# Fitting a nanobody to a Clostridioides difficile response regulator

This site on a two-component response regulator from Clostridioides difficile posed a mixed chemical problem. It offered a helix and a strand, both interleaving oily side chains with charged ones, and a binder had to cover the former without leaving the latter stripped of water and unpaired.

Target sequence: MAFRVKAHLRRLSYFSDAQNESKNLNNNEEKIISFGPYILNESRAELIKDGKSIGLSAKELKILSLFAHNQNQIISKEKLWDKVWGEDYVGFDNTIMVHIRKIREKLEDNPSKPEYILTIKGLGYKLAVKED

Starting nanobody: QVQLQESGGGLVQAGGSLRLSCAVSGSFSRFDIMGWYRQAPGKQREFVASIDSGGITAYRDSVKGRFTISRDNAKNTVYLQMNSLKPEDTAVYYCNAARRISRPVRYYIMYWGQGTQVTVSS

The predicted pose of the binder on its target:
Amino acid sequence: MAFRVKAHLRRLSYFSDAQNESKNLNNNEEKIISFGPYILNESRAELIKDGKSIGLSAKELKILSLFAHNQNQIISKEKLWDKVWGEDYVGFDNTIMVHIRKIREKLEDNPSKPEYILTIKGLGYKLAVKED
Amino acid sequence: QVQLQESGGGLVQAGGSLRLSCAVSGSFSRFDIMGWYRQAPGKQREFVASIDSGGITAYRDSVKGRFTISRDNAKNTVYLQMNSLKPEDTAVYYCNAARRISRPVRYYIMYWGQGTQVTVSS
């Protein structure tokens, strides 16, 4: 327990400098969530992978945050649309697929054969993470 | 509204000592992790030390043996005793505290202080 928490804190230190250079930091609060080998900083819209910070678009952040808060659960296309885009419906399936692909390009070692953001045919998508 | 306030920074000659304090105010009285980070001009903010609620500590290798982190849970305060200071320790030192807000998901709210300047002259 304590060892993993300390490891997360060290990873965040590598991340802090990029945030200071690219943004005017007016807020003293950050929301951090870890899943598998990754850290998502929701407050700065950044994915930390292999000690490197990768910026996320607003939609990419919302989608990845939803998955990270619902690890190992299937999220239907309808739920994903409702939570990320809200009530405005316009052909949502294609829009969802484009954003999932963009997230896979940032997160997966091989986006064509994803290990984390999985498509569950007929049901939706899942962030699959081993608990140990 | 949680606020962190650092104090105890200043100018000191190499080999000297400083003790930083970080007081927490607001509606929360307990954090899972408290710690210190530092940032020199033009450099990345870097981890210095942390202490969890059970008293387990961690240090950046370059400060091990010279710096000691401690906490007073009753006062909701974290301290950094800095001994044998070197010019390369010159930086703004930031207090940091994190509270886990979800289980089983590892989700934290992390707070930052405003920083206190530490300057070590040769």

All structures and binding outcomes here were predicted by computer, and none was measured. Residues are numbered sequentially along each chain, without an antibody numbering scheme.

At the start, the binder's third loop, CDR3, lay along the target's strand, with binder Arg106, Tyr108 and Met110 making backbone hydrogen bonds to target Ser34, Ile32 and Glu30. The binder's framework residues Tyr37 and Phe47 rested on the helix. Each variant was made from the current lead, initially this nanobody.

## 1. Isoleucine 56 to serine, tyrosine 107 to glutamate

Predicted affinity was essentially unaltered, and the starting design stayed. Ser56 gained hydrogen bonds to target Lys6. Glu107 traded tyrosine's broad packing for a salt bridge to target Lys31, but sat near the similarly charged target Glu42. Gains and losses may have cancelled.

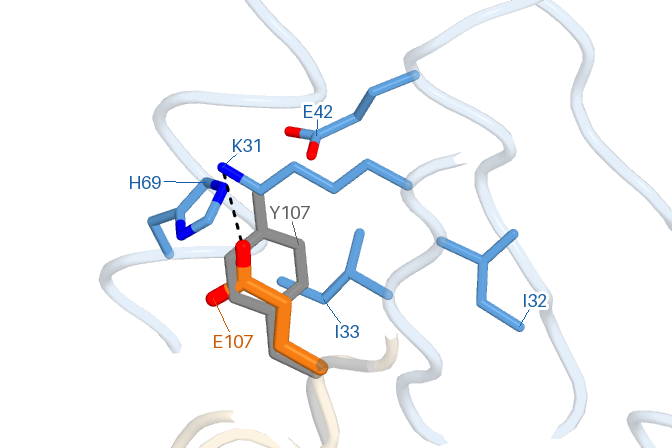
Tyrosine 107 (gray) to glutamate (orange), with target Lys31, Ile33, Glu42 and His69 in blue. In every panel, a dashed line is a polar contact in that particular model; the description keeps to bonds found in a majority of the models.

## 2. Isoleucine 56 to threonine, arginine 100 to lysine, tyrosine 108 to asparagine

This variant was predicted to bind far less tightly than the current lead and could not be placed reliably. Of the replaced residues, only Tyr108 had made steady contact, making its loss the likeliest cause.

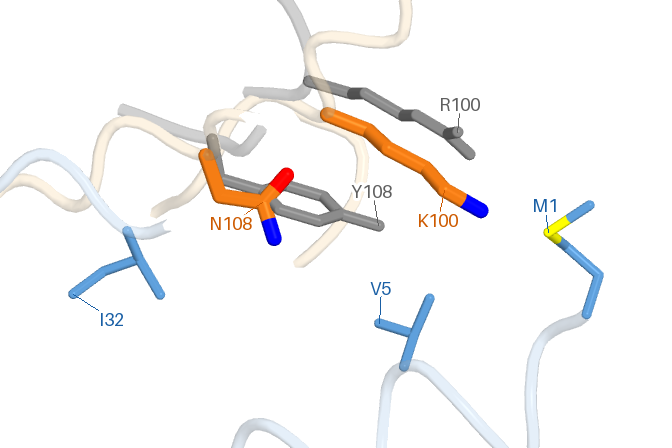
Tyrosine 108 to asparagine and arginine 100 to lysine, overlaid on the earlier pose with target Met1, Val5 and Ile32.

## 3. Isoleucine 33 to leucine, valine 105 to isoleucine

The binder bearing these edits outperformed the current lead in predicted binding and replaced it. Binder Leu33 settled against target Leu9, which isoleucine had only grazed. The longer Ile105 moved from target Ile33 to target His69 and Gln71. The pose shifted, and binder Arg106 gained a salt bridge to target Asp132. Either edit may have improved the fit.

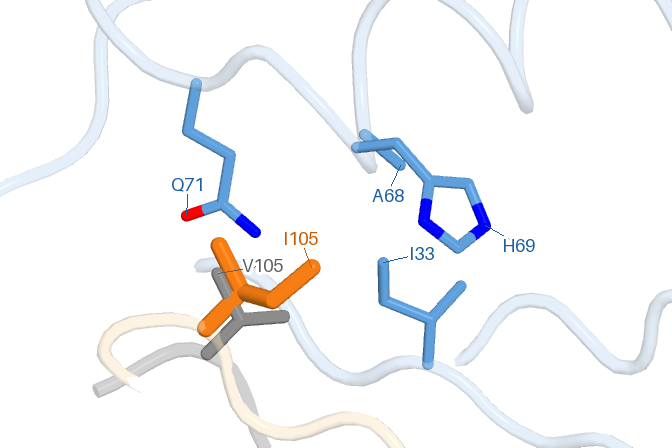
Valine 105 to isoleucine, with target Ile33, His69 and Gln71.

## 4. Arginine 100 to tyrosine, arginine 106 to glycine

Predicted affinity was severely compromised, and no dependable pose emerged. Binder Arg100 had lacked a steady partner, whereas Arg106 had engaged target Ser34 and Asp132. Glycine removed that side chain and probably loosened the paired backbone.

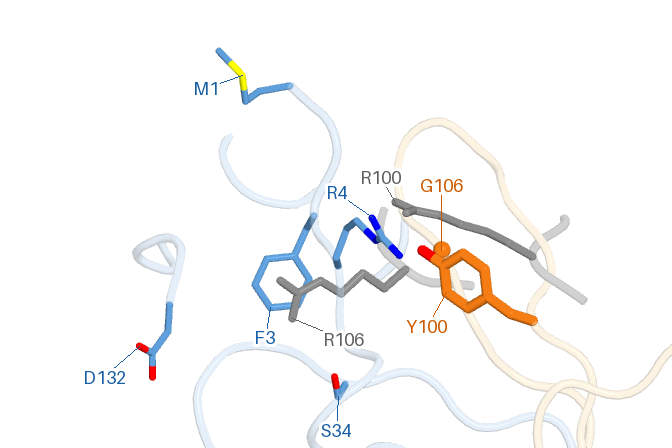
Arginine 106 to glycine and arginine 100 to tyrosine, with target Phe3, Arg4, Ser34 and Asp132.

## 5. Arginine 106 to glutamine, tyrosine 111 to valine

Modelled binding was weaker than the current lead's. Neutral Gln106 kept the backbone bond to target Ser34 but lost the salt bridge, while the smaller Val111 only brushed target Glu29, where tyrosine had rested. New helix contacts in the shifted pose apparently did not compensate.

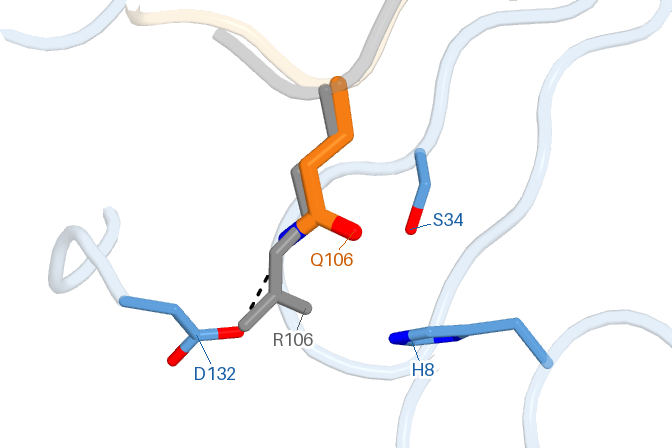
Arginine 106 to glutamine, with target His8, Ser34 and Asp132.

## 6. Tyrosine 107 to aspartate, tyrosine 108 to lysine

This binder was predicted to fall far short of the current lead, and its placement was uncertain. Tyr107 had covered target Lys31, Ile32, Ile33 and His69 and hydrogen-bonded to target Glu42. Exchanging neighbouring rings for charges plausibly undermined the strand pairing.

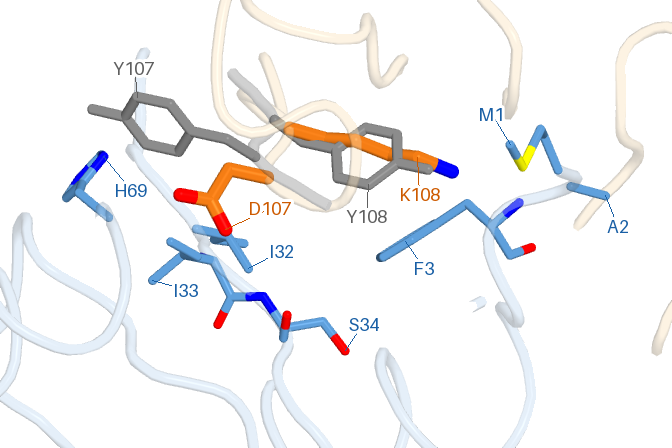
Tyrosine 107 to aspartate and tyrosine 108 to lysine, overlaid on the earlier pose with target Ile32, Ile33 and His69.

## 7. Leucine 33 to lysine, serine 50 to asparagine, arginine 100 to lysine

Computed affinity dropped sharply. Binder Lys33 lost the contact with target Leu9, an oily partner ill suited to a charge, and Asn50 found no steady partner. Lys100 formed a salt bridge to target Asp132, but the pose shifted and shed packing elsewhere.

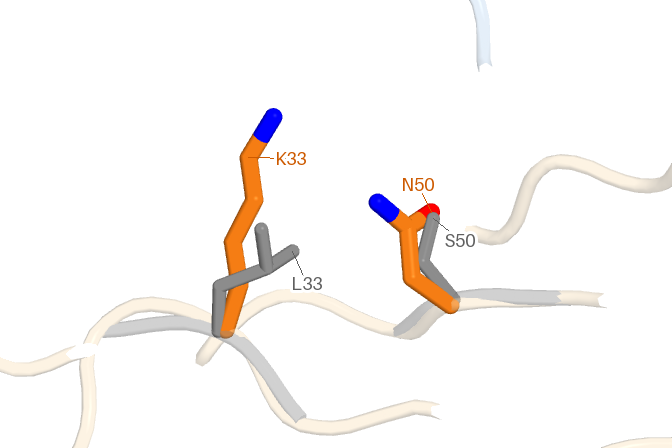
Leucine 33 to lysine and serine 50 to asparagine, with the old binder overlaid on the new pose and no target residue close enough to draw.

## 8. Aspartate 52 to tryptophan, asparagine 96 to leucine, tyrosine 107 to phenylalanine

This variant was expected to bind much less tightly than the current lead. Without a hydroxyl, Phe107 lost the hydrogen bond to target Glu42. Trp52 hardly reached the target, and Leu96 made no lasting contact. With three edits and a different pose, the hydroxyl alone could not be blamed.

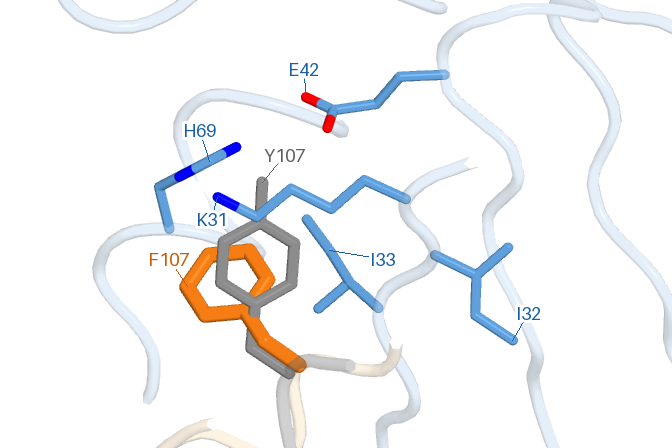
Tyrosine 107 to phenylalanine, with target Lys31, Ile33, Glu42 and His69.

## 9. Tyrosine 108 to histidine, isoleucine 109 to proline, tyrosine 111 to leucine

In the predictions, this binder greatly underperformed the current lead and had no reliable pose. All three edits lay along the target's strand. Proline restricts the backbone and lacks an amide hydrogen, so it may have distorted the pairing.

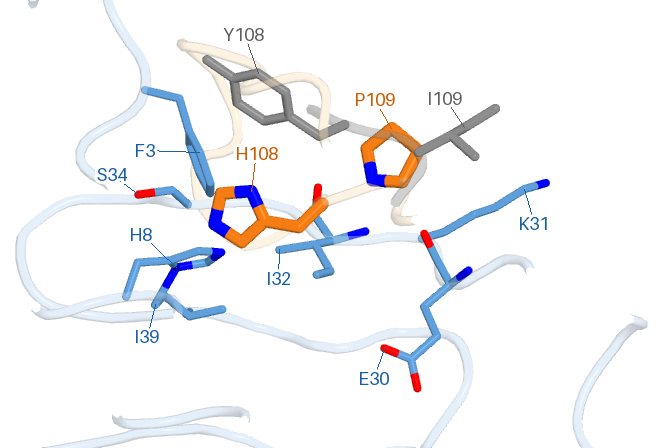
Tyrosine 108 to histidine and isoleucine 109 to proline, overlaid on the earlier pose with target Glu30, Lys31 and Ile32.

## 10. Phenylalanine 28 to leucine, alanine 58 to phenylalanine

Predicted affinity improved, and both edits were carried forward. Where alanine had made no steady contact, Phe58 in CDR2 spread over target Val5, Leu9 and Arg10. Binder Leu33 and Asp52 also gained helix packing. Binder position 28 remained out of contact, so nonpolar surface buried by the new ring was the likelier explanation.

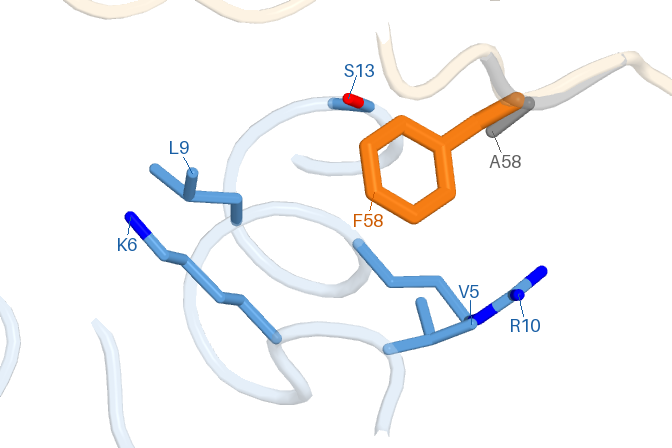
Alanine 58 to phenylalanine, with the old binder overlaid on the new pose beside target Val5, Leu9 and Arg10.

## 11. Tyrosine 108 to threonine, isoleucine 109 to glycine

Modelled binding was far weaker than the current lead's, with no trustworthy pose. By now Tyr108 also hydrogen-bonded to target His8 and lay against target Leu12. Threonine probably could not span them, while glycine removed the side chain resting on target Glu29.

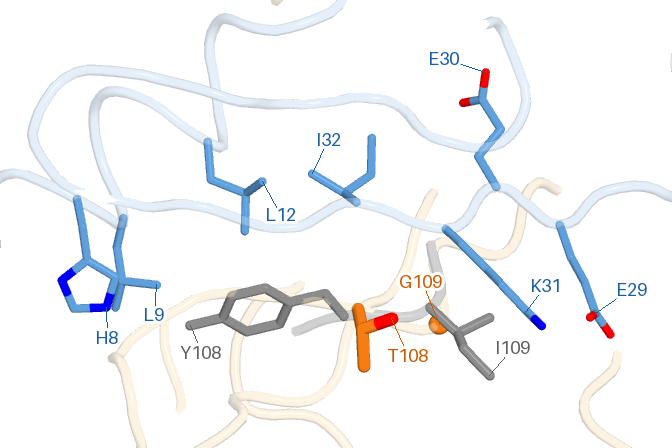
Tyrosine 108 to threonine and isoleucine 109 to glycine, overlaid on the earlier pose with target His8, Leu12 and Glu29.

## 12. Alanine 98 to methionine, isoleucine 109 to arginine

The binder bearing this pair fell far behind the current lead in predicted binding. Met98 reached target Leu9 and Ile32, and Arg109 formed a salt bridge to target Glu29. However, arginine also approached the positive target Lys31, and helix contacts disappeared elsewhere, perhaps outweighing those gains.

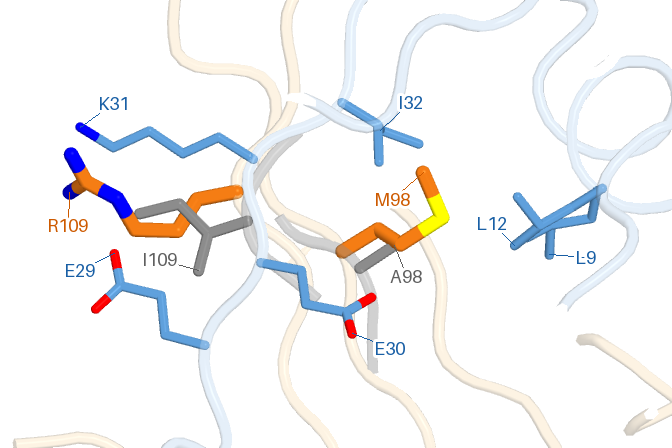
Isoleucine 109 to arginine and alanine 98 to methionine, with target Leu9, Glu29, Lys31 and Ile32.

## 13. Alanine 98 to phenylalanine, proline 104 to asparagine, isoleucine 109 to threonine

Computed affinity rose, making this variant the current lead. Alanine had scarcely reached target Leu12, whereas Phe98 pressed against both it and target Phe15. Thr109 stayed on target Glu29 and added a hydrogen bond to target Lys31, suggesting that a neutral polar group suited these opposite charges. Asn104 made no steady contact. No edit's share was isolated.

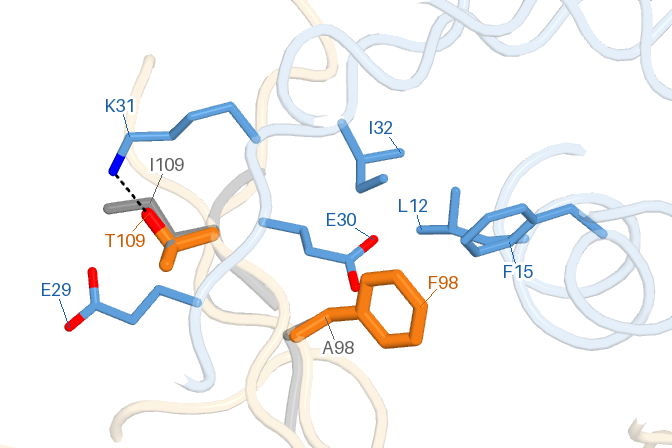
Isoleucine 109 to threonine and alanine 98 to phenylalanine, with target Leu12, Phe15, Glu29 and Lys31.

## 14. Isoleucine 56 to aspartate, arginine 106 to serine

This variant was predicted to bind less tightly than the current lead. Asp56 gained a salt bridge to target Lys6. Ser106 kept the backbone pairing but surrendered arginine's bridges to target Glu131 and Asp132, which seemed to matter more.

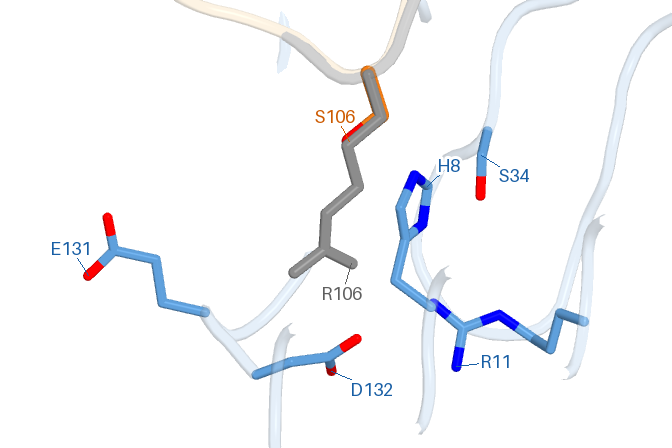
Arginine 106 to serine, with target Ser34, Glu131 and Asp132.

## 15. Isoleucine 105 to alanine, arginine 106 to glycine

This binder underperformed the current lead by a wide predicted margin. Ala105 no longer reached target His69, and Gly106 retained only the backbone bond to target Ser34. Backbone pairing apparently needed side-chain support.

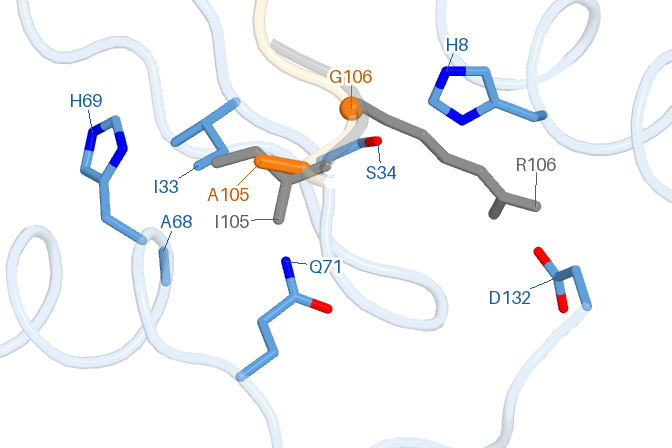
Arginine 106 to glycine and isoleucine 105 to alanine, with target Ser34, His69 and Asp132.

## 16. Isoleucine 105 to phenylalanine, arginine 106 to asparagine, tyrosine 107 to asparagine

Predicted affinity fell steeply. Phe105 lost touch with target His69 despite its size, Asn106 lacked the salt bridges, and Asn107 held only target Ile33 of tyrosine's former partners. The losses probably compounded.

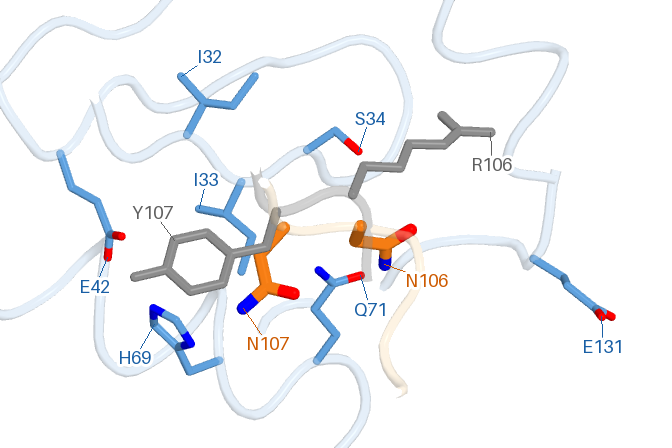
Arginine 106 and tyrosine 107 to asparagine, with target Ile33, Glu42, His69 and Glu131.

## 17. Leucine 33 to methionine, tyrosine 111 to leucine

Modelled binding was weaker than the current lead's. Binder Met33 kept target Leu9 and added target Ser13, while Leu111 still met target Glu29. These contacts did not explain the decline, although hydrogen bonds to target Tyr14 and Gln19 vanished elsewhere.

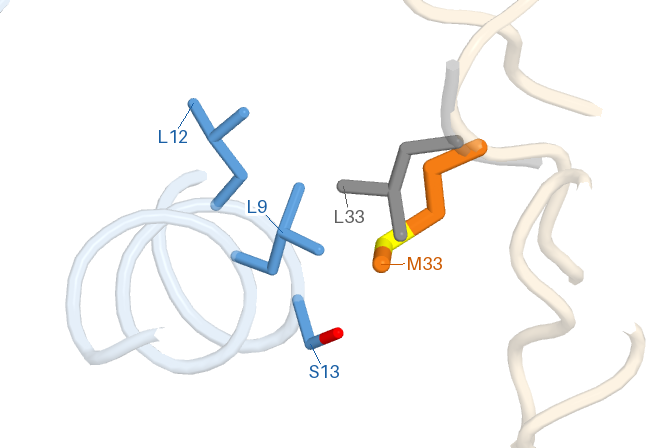
Leucine 33 to methionine, with target Leu9, Leu12 and Ser13.

## What this target wants from a binder

Variant 13, which also carried the edits of variants 3 and 10, was the best overall. Its predicted binding was far better than the starting design's, and its interface was modelled with confidence.

Final sequence: QVQLQESGGGLVQAGGSLRLSCAVSGSLSRFDLMGWYRQAPGKQREFVASIDSGGITFYRDSVKGRFTISRDNAKNTVYLQMNSLKPEDTAVYYCNAFRRISRNIRYYTMYWGQGTQVTVSS

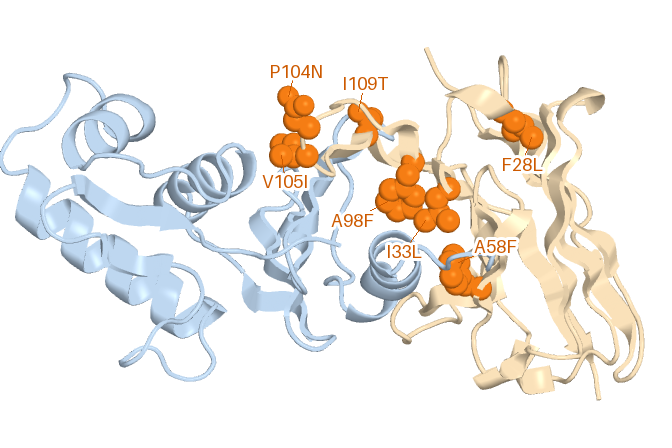
The final complex, with the target pale blue, the binder pale orange and the changed side chains as orange spheres.

Against the helix, the predictions favored hydrophobic side chains: binder Leu33 on target Leu9, binder Phe58 across target Val5, Leu9 and Arg10, and binder Phe98 on target Leu12 and Phe15. Each arrived with other edits, so its individual value remained an inference.

Along the strand, they favored backbone pairing through binder positions 106, 108 and 110, with side-chain support. That meant isoleucine at 105, arginine at 106 for the target's acidic tail, tyrosines at 107 and 108 to combine packing with hydrogen bonds, neutral threonine at 109 and tyrosine at 111.

They disfavored variants that put glycine or proline into this stretch, removed its arginine, or placed a positive charge at binder position 33 or 109. No variant that gained a salt bridge at an edited position improved predicted binding, and each of those also gave up existing contacts.